The target is a LytR/AlgR family response regulator transcription factor from Sphingobacterium thalpophilum, or possibly one domain of it.

Target sequence: MIRIGTPEAARPFSSARQAGYPGRIFLEKGGRLIKVNVPEITYLRADRDYTWIYTTDSSAYLSNHGIGVLSQRLDPDKFMRVHRSYMVNLEHVQELYRDVRRFYLLVSGEIEIGVGKQYVPMVRELIF

Starting design, a 94-residue minibinder: QSEEERREERLRVALRAQALIERLRRLRRRARRHNSPEHRRYARRFRRHIFALQYGIDDDDDDKPYDFDVEEMYEIFAETDRLIAKYEAFVAAQ

The two are predicted to dock like this:
Amino acid sequence: MIRIGTPEAARPFSSARQAGYPGRIFLEKGGRLIKVNVPEITYLRADRDYTWIYTTDSSAYLSNHGIGVLSQRLDPDKFMRVHRSYMVNLEHVQELYRDVRRFYLLVSGEIEIGVGKQYVPMVRELIF
Amino acid sequence: QSEEERREERLRVALRAQALIERLRRLRRRARRHNSPEHRRYARRFRRHIFALQYGIDDDDDDKPYDFDVEEMYEIFAETDRLIAKYEAFVAAQ
């Protein structure tokens, strides 16, 4: 159990926010809250009612929030939902490619994520 | 073509896609056990084909359970069969 002060008067987590999106957040791991730099988040993966959050050092953090809730708290200019189960940090996407009549994203040079049918139109807007 | 004939064709296509997905999963596991660079490249190709087949038969829209393109699925089947044949030839040549 984590003992935290009064949440209603909580100070801004990051002073770098201009659109209300924090640059650093606390994520639970091992019963503790760990400070994570949001730019280091590479992608998010839904798992039932939970969401796994991955970072550049291959760490994984589990959030009790669903991926839809988390999408509202992350900068939409930086993070994009690309599948019912995946949201990616666009700054960590190296490739967008088509194969076997589907779109795929290469994230952090390691993880390949297929673009879900409902998300193809939005992903296509990234192609000039 | 009657509505029943179209439904029966879609069922056959979905069953074939499921069978191919299961076969690709077994092949991918085999390729990952070998873990050589060439086997890893095949494993990635198998993953893409699994996704492509699941995309075709899994519909995120609950209101449109039959909203896949049958002709597109036949094309994916042909591409998948070619990939499997290439891998089997590669393994046989080892």

The site centres on the target's V100–R101 loop and the strand residues D99, R102, Y104, E112 and G114, and extends to V115 through Q118, H83 and R84. In the starting design, binder helix 2 presents R48, H49, F51, A52 and Y55 to this surface. Helix 3 surrounds target R101 with E72, E75, I76 and E79, and the intervening binder loop contributes D60 and D67.

All structures and outcomes here are computational predictions, assessed at the interface rather than measured. Each step modifies the incumbent, the best design so far, and is compared with it.

## Step 1: H49M/Y55W

Relative to the incumbent, H49M/Y55W is predicted to make a far poorer binder. Binder H49 rests against target V100, and Y55 against target R102, G116 and K117. The variant cannot be placed reliably on the target. The larger indole may not fit, but neither substitution is tested alone, and both are discarded.

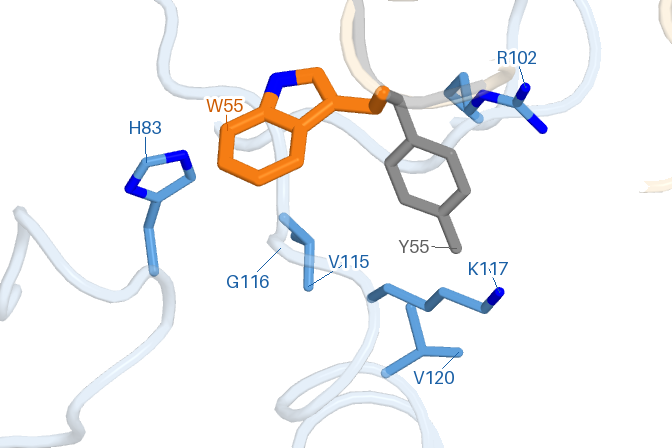
Y55W overlaid on the earlier pose near target R102, G116 and K117, with the old side chain gray, the new one orange and target residues blue. Here and below, any dashes link polar atoms that lie close in one sampled model; a bond that most other predictions lack is treated as absent in the text.

## Step 2: R48Y/A52I

The computed outcome of R48Y/A52I is a strongly destabilized complex. Binder R48 forms salt bridges with target D99 and E112, while A52 sits against target V100. No dependable binding mode emerges for the variant. Tyrosine removes the charge and isoleucine adds branched bulk, so either could be responsible. The incumbent stands.

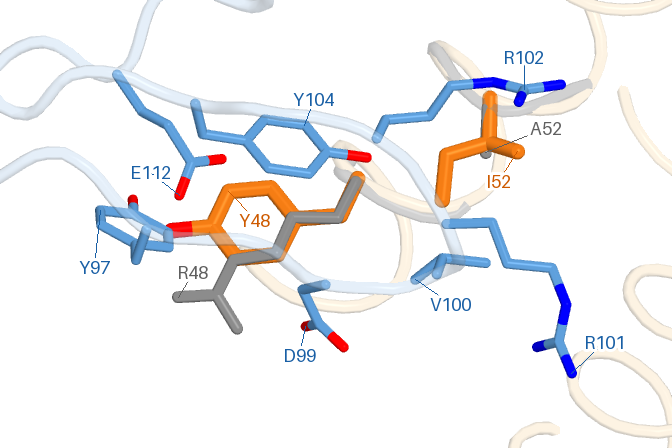
R48Y/A52I overlaid on the earlier pose, with target D99, V100, Y104 and E112.

## Step 3: R47Y/A52D

Following R47Y/A52D, the modelled complex shows severely impaired binding. Binder R47 only grazes target E112, whereas A52 contacts target V100 and makes a backbone hydrogen bond to R102. The variant's placement is uncertain. A carboxylate may be unwelcome beside the nonpolar valine, although R47Y could also contribute. Neither is kept.

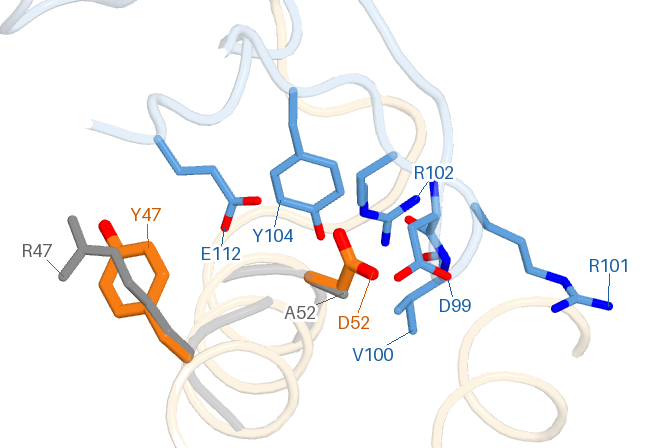
R47Y/A52D overlaid on the earlier pose, with target D99, V100, R102 and E112.

## Step 4: G56H/E79D

With G56H/E79D, affinity is expected to fall sharply. Binder G56 scarcely reaches target R102, and H56 gains hydrogen bonds with the target's R101 backbone and K117. However, the shorter D79 gives up the salt bridge to target R101. Binder F51 also loses contact with target R102 and Y104, and R48 loses its backbone hydrogen bond to Y104. These losses appear to outweigh the new bonds, and the pair is dropped.

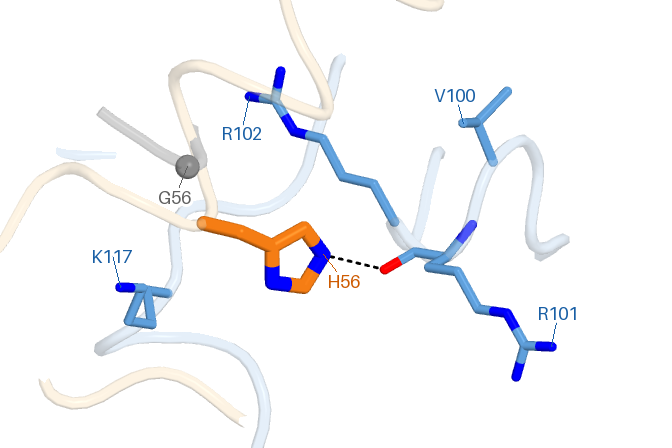
G56H with target V100, R101, R102 and K117.

## Step 5: F51T/A52R

Introducing F51T/A52R greatly decreases predicted affinity. The ring of binder F51 lies across target R102, Y104, G114 and V115, a surface that threonine is probably too small to cover. Arginine at 52 also brings bulk and positive charge toward target R101 and R102. The variant has no well-defined orientation and is rejected, with the two effects unresolved.

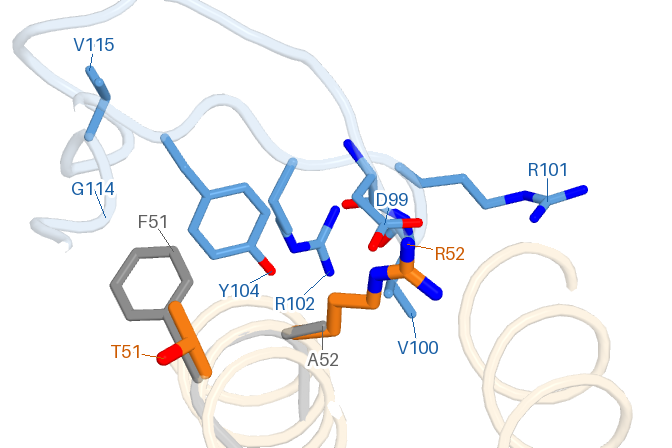
F51T/A52R overlaid on the earlier pose, with target V100, R102, Y104, G114 and V115.

## Step 6: I76E

Compared with the incumbent, I76E yields a much poorer predicted binder. Binder I76 nestles against target V100 and R101, and no reliable complex is obtained with glutamate in its place. Despite the nearby arginine, this position seems to need nonpolar contact more than another negative charge. I76 stays.

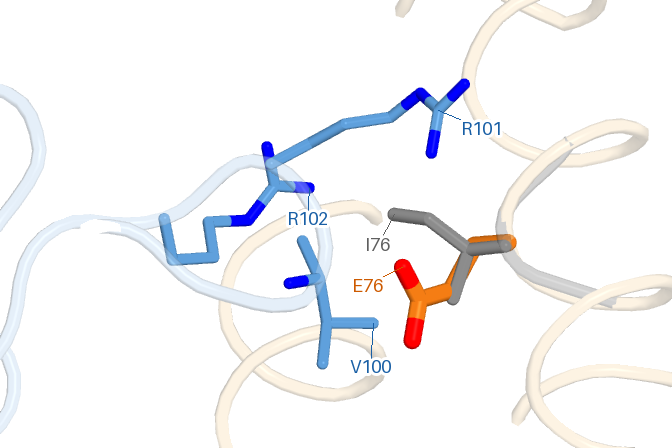
I76E overlaid on the earlier pose, with target V100, R101 and R102.

## Step 7: E72Y

The predicted outcome of E72Y is a large destabilization of the complex. Binder E72 lies along target R101 and forms a salt bridge with R102. The tyrosine variant cannot be positioned with confidence, plausibly because a bulky neutral ring fails to complement these arginines. It is set aside.

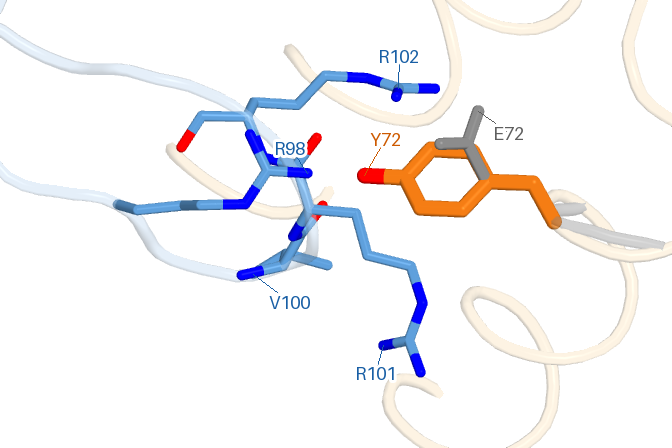
E72Y overlaid on the earlier pose, with target R98, V100, R101 and R102.

## Step 8: A52M

After A52M, the complex shows greatly impaired binding in the prediction. Alanine lets helix 2 approach target V100 closely, whereas methionine leaves the binding mode undetermined. This step isolates binder position 52 and suggests that there is too little room even for a flexible, nonpolar side chain. A52 is retained.

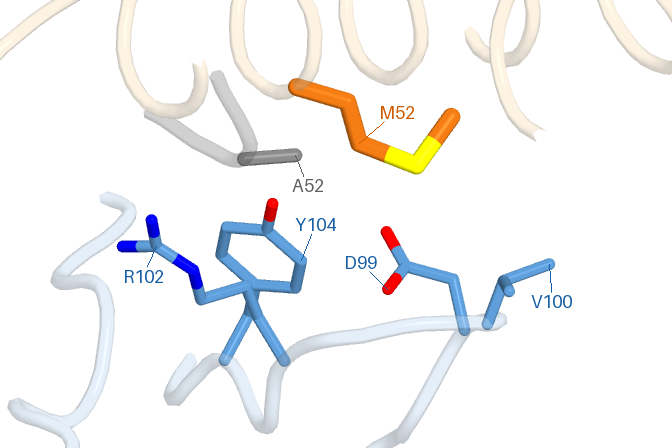
A52M with target D99, V100, R102 and Y104.

## Step 9: R44K/A52L

With R44K/A52L, affinity is predicted to drop steeply. Binder R44 makes only glancing contact with target E112, and lysine preserves its charge. Crowding of target V100 by leucine is the likelier cause, by analogy with A52M, but the variant gives no trustworthy structure to confirm this. The incumbent is unchanged.

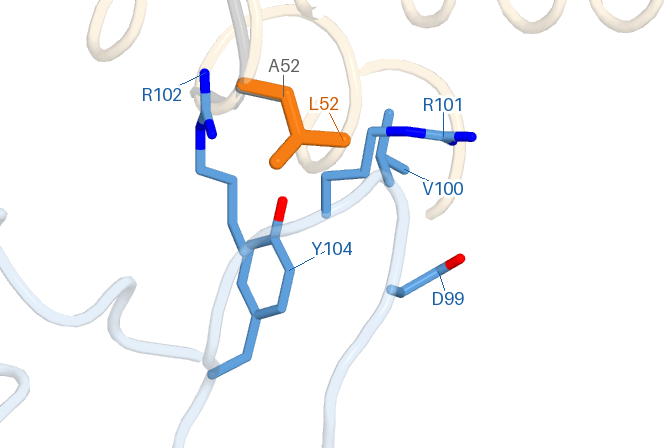
A52L overlaid on the earlier pose, with target D99, V100, R102 and Y104.

## Step 10: R48V

Introducing R48V markedly lowers computed affinity. Valine still touches target D99, Y104 and E112, adds V100 and keeps the backbone hydrogen bond to Y104, but the salt bridges to D99 and E112 disappear. Elsewhere, binder F51 exchanges target R102 for Y86 and I113, binder A52 and D67 lose backbone hydrogen bonds, and D58 pairs with target R84. Packing alone appears unable to replace the arginine's charge pairing, and R48 remains.

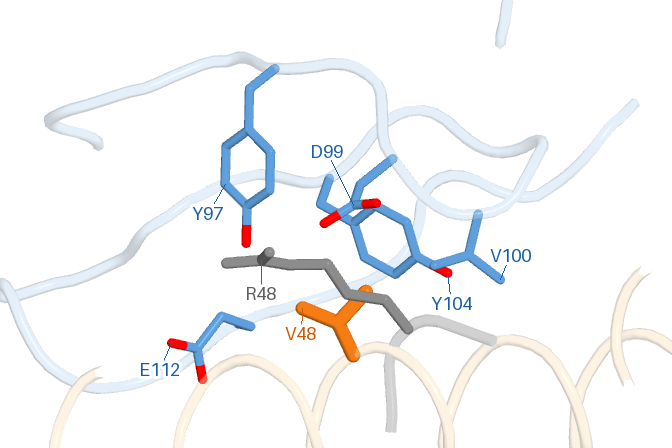
R48V with target Y97, D99, V100, Y104 and E112.

## Step 11: R48N/E72L

Against the incumbent, R48N/E72L makes a far weaker binder in the model. The neutral replacements cannot reproduce the salt bridges from binder R48 to target D99 and E112, or from binder E72 to target R102. No credible docking results, in keeping with the earlier single substitutions at both positions, and the pair is discarded.

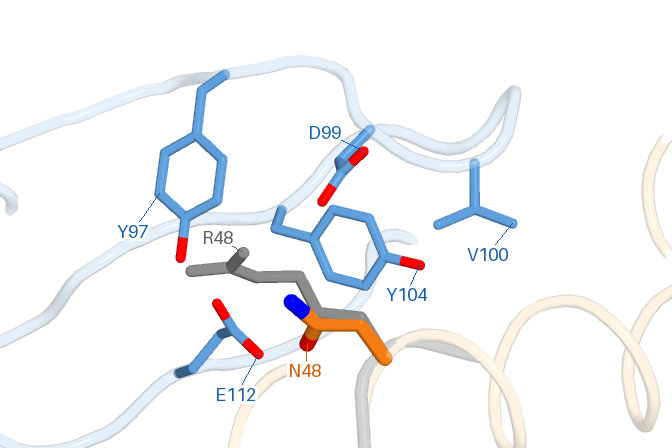
R48N overlaid on the earlier pose, with target D99, Y104 and E112.

## Step 12: E22R

The computed outcome of E22R is a more stable complex. Binder position 22 lies on helix 1, and neither glutamate nor arginine makes persistent contact with the target. Elsewhere, binder D67 loses its backbone hydrogen bond to target K117. The contacts do not explain the gain. E22R is carried forward in the new incumbent.

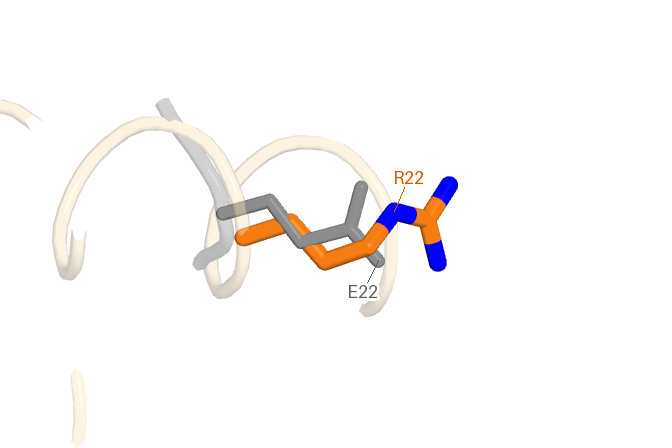
E22R, with no target residue near enough to be drawn.

## Step 13: D60L/E79K

Following D60L/E79K, predicted binding is severely impaired. In the current incumbent, binder D60 only brushes target R84, and E79 is similarly peripheral to target V100 and R101. The variant nevertheless lacks a reliable placement. Removing acidic groups near target arginines, and adding a lysine, may weaken longer-range attraction. Neither substitution is adopted.

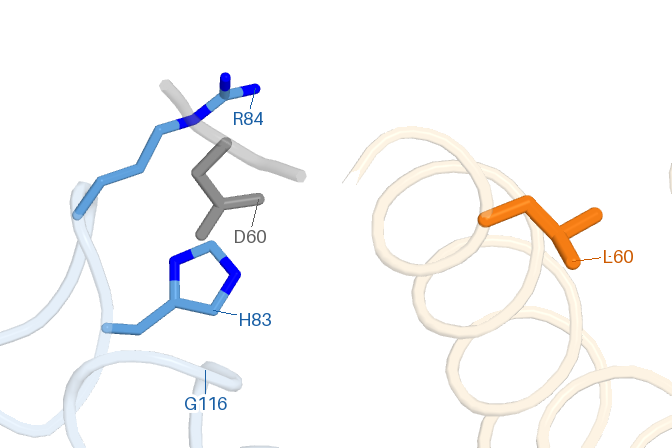
D60L overlaid on the earlier pose, with target H83, R84 and G116.

## Step 14: D61E

With D61E, affinity is expected to stay about the same. Either acid in this binder loop makes only marginal contact with target Q118, which may explain the tolerance. Binder E72 gains a salt bridge to target R101 without evident benefit, and the incumbent keeps D61.

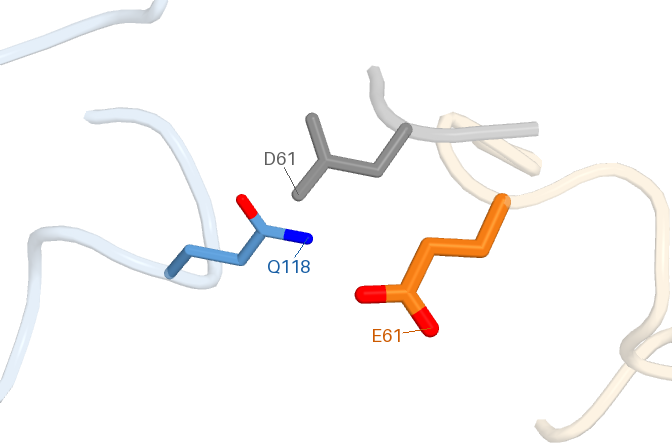
D61E with target Q118.

## Step 15: H49V/A52W

Introducing H49V/A52W greatly reduces modelled affinity. Binder H49 and A52 both lean on target V100, and the variant has no dependable fit to the site. Tryptophan probably exceeds the space at 52, although a cost from H49V cannot be excluded. Both are rejected.

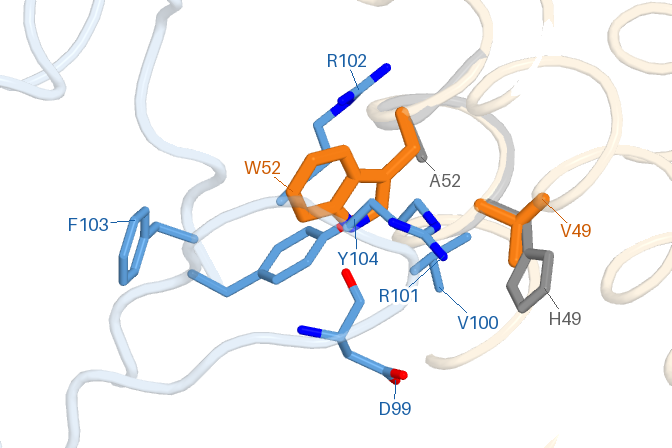
H49V/A52W overlaid on the earlier pose, with target V100, R101, R102 and Y104.

## Step 16: Y55D/E72D

Relative to the incumbent, Y55D/E72D is predicted to make a better binder. Binder D55 preserves the tyrosine's contacts with target R102, G116 and K117, and adds a salt bridge to R102 and backbone-mediated hydrogen bonds with K117. Binder D72 trades packing against target R101 for a salt bridge while still pairing with R102.

Nearby, binder G56 gains a backbone hydrogen bond to target K117 and E79 settles against target V100, while A52 loses its hydrogen bond to target R102. Short acidic side chains seem well matched to this basic patch, though the gain cannot be assigned to either alone. Both join E22R in the incumbent.

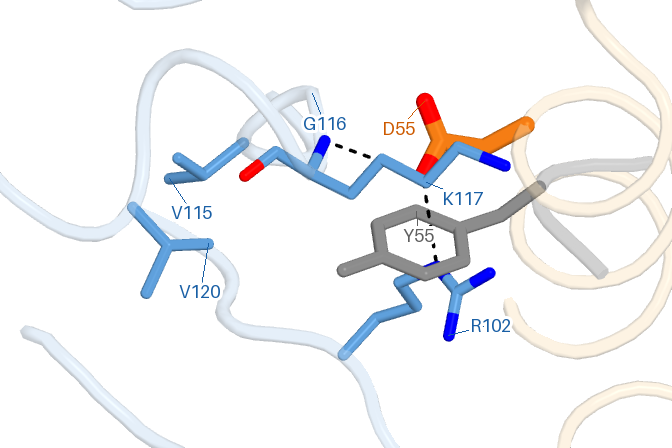
Y55D with target R102, V115, G116, K117 and V120.

## Step 17: R45V/A52Y

The modelled outcome of R45V/A52Y is a much less stable complex. In the incumbent, binder R45 forms a salt bridge with target D99, and A52 still abuts target V100. The variant's binding geometry is unresolved. Lost charge pairing and crowding by tyrosine are both plausible causes, and the pair is dropped.

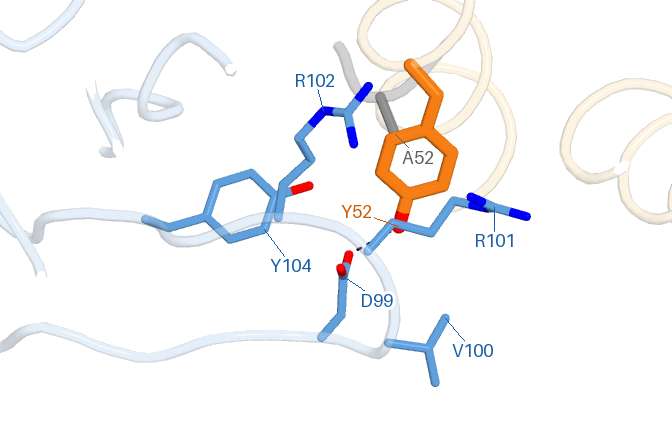
A52Y with target D99, V100, R101, R102 and Y104.

## Step 18: H49F/F51Q

After H49F/F51Q, the complex shows far weaker computed binding. Binder F49 maintains the contact with target V100. In contrast, Q51 only skims target Y104 and G114, where F51 also covers H83, R102 and V115. Binder D55 loses its R102 salt bridge, its G116 contact and a backbone hydrogen bond to K117, and new contacts with target Y97 and H83 do not compensate. This points to the missing ring at 51 without isolating it. The incumbent stands.

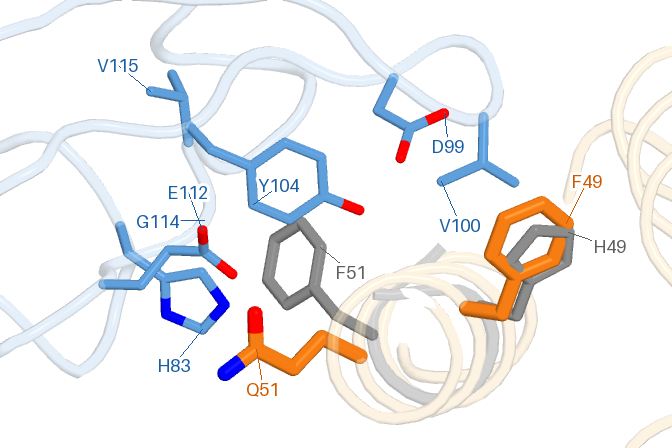
H49F/F51Q with target H83, V100, Y104, G114 and V115.

## Step 19: D72M

With D72M, affinity is expected to decrease. Methionine lies against target R101 but forfeits the aspartate's salt bridges to R101 and R102. Binder E79 picks up a salt bridge to R101, which may soften the loss. The result again suggests a preference for negative charge here, and D72 is kept.

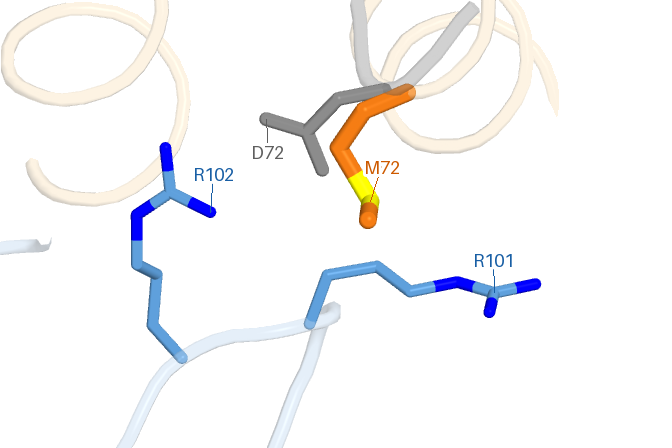
D72M with target R101 and R102.

## What the predictions favor

The best design carries E22R/Y55D/E72D and is predicted to bind far better than the starting design, with a confidently modelled interface.

Final sequence: QSEEERREERLRVALRAQALIRRLRRLRRRARRHNSPEHRRYARRFRRHIFALQDGIDDDDDDKPYDFDVEDMYEIFAETDRLIAKYEAFVAAQ

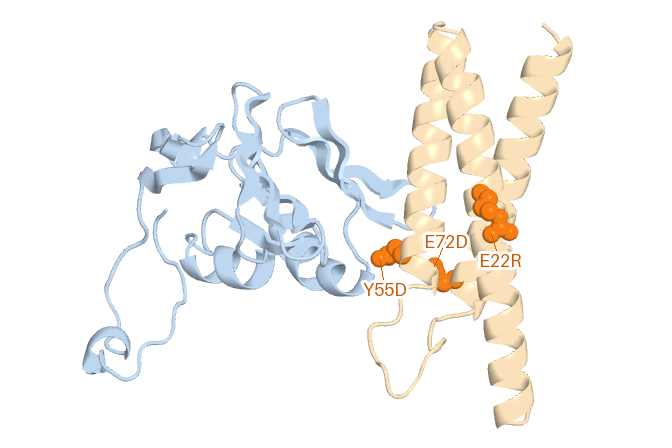
The whole final complex, with the target pale blue, the binder pale orange and side chains that differ from the start as orange spheres.

The predictions favor a binder that matches both charged regions of the site. The target's acidic D99 and E112 are met by binder arginines at 45, 47 and 48, with the most direct evidence for R48. The target's basic R101 and R102 are met by binder acids at 55, 72 and 75, with aspartates at 55 and 72 favored as a pair. Binder D58 similarly pairs with target R84. Arginine at binder position 22 is also favored, for reasons the contacts do not reveal.

Among these charges, the favored binder keeps a close-fitting nonpolar surface: phenylalanine at 51 across target Y104, G114 and V115, alanine at 52 against target V100, and isoleucine at 76 beside target R101. Binder H49 also contacts V100, but is never varied alone.

The predictions argue against enlarging binder A52, neutralizing 48 or 72, or placing an acid at 76. On the evidence of paired substitutions only, they also disfavor removing the ring at 51 or replacing the peripheral acids at 60 and 79.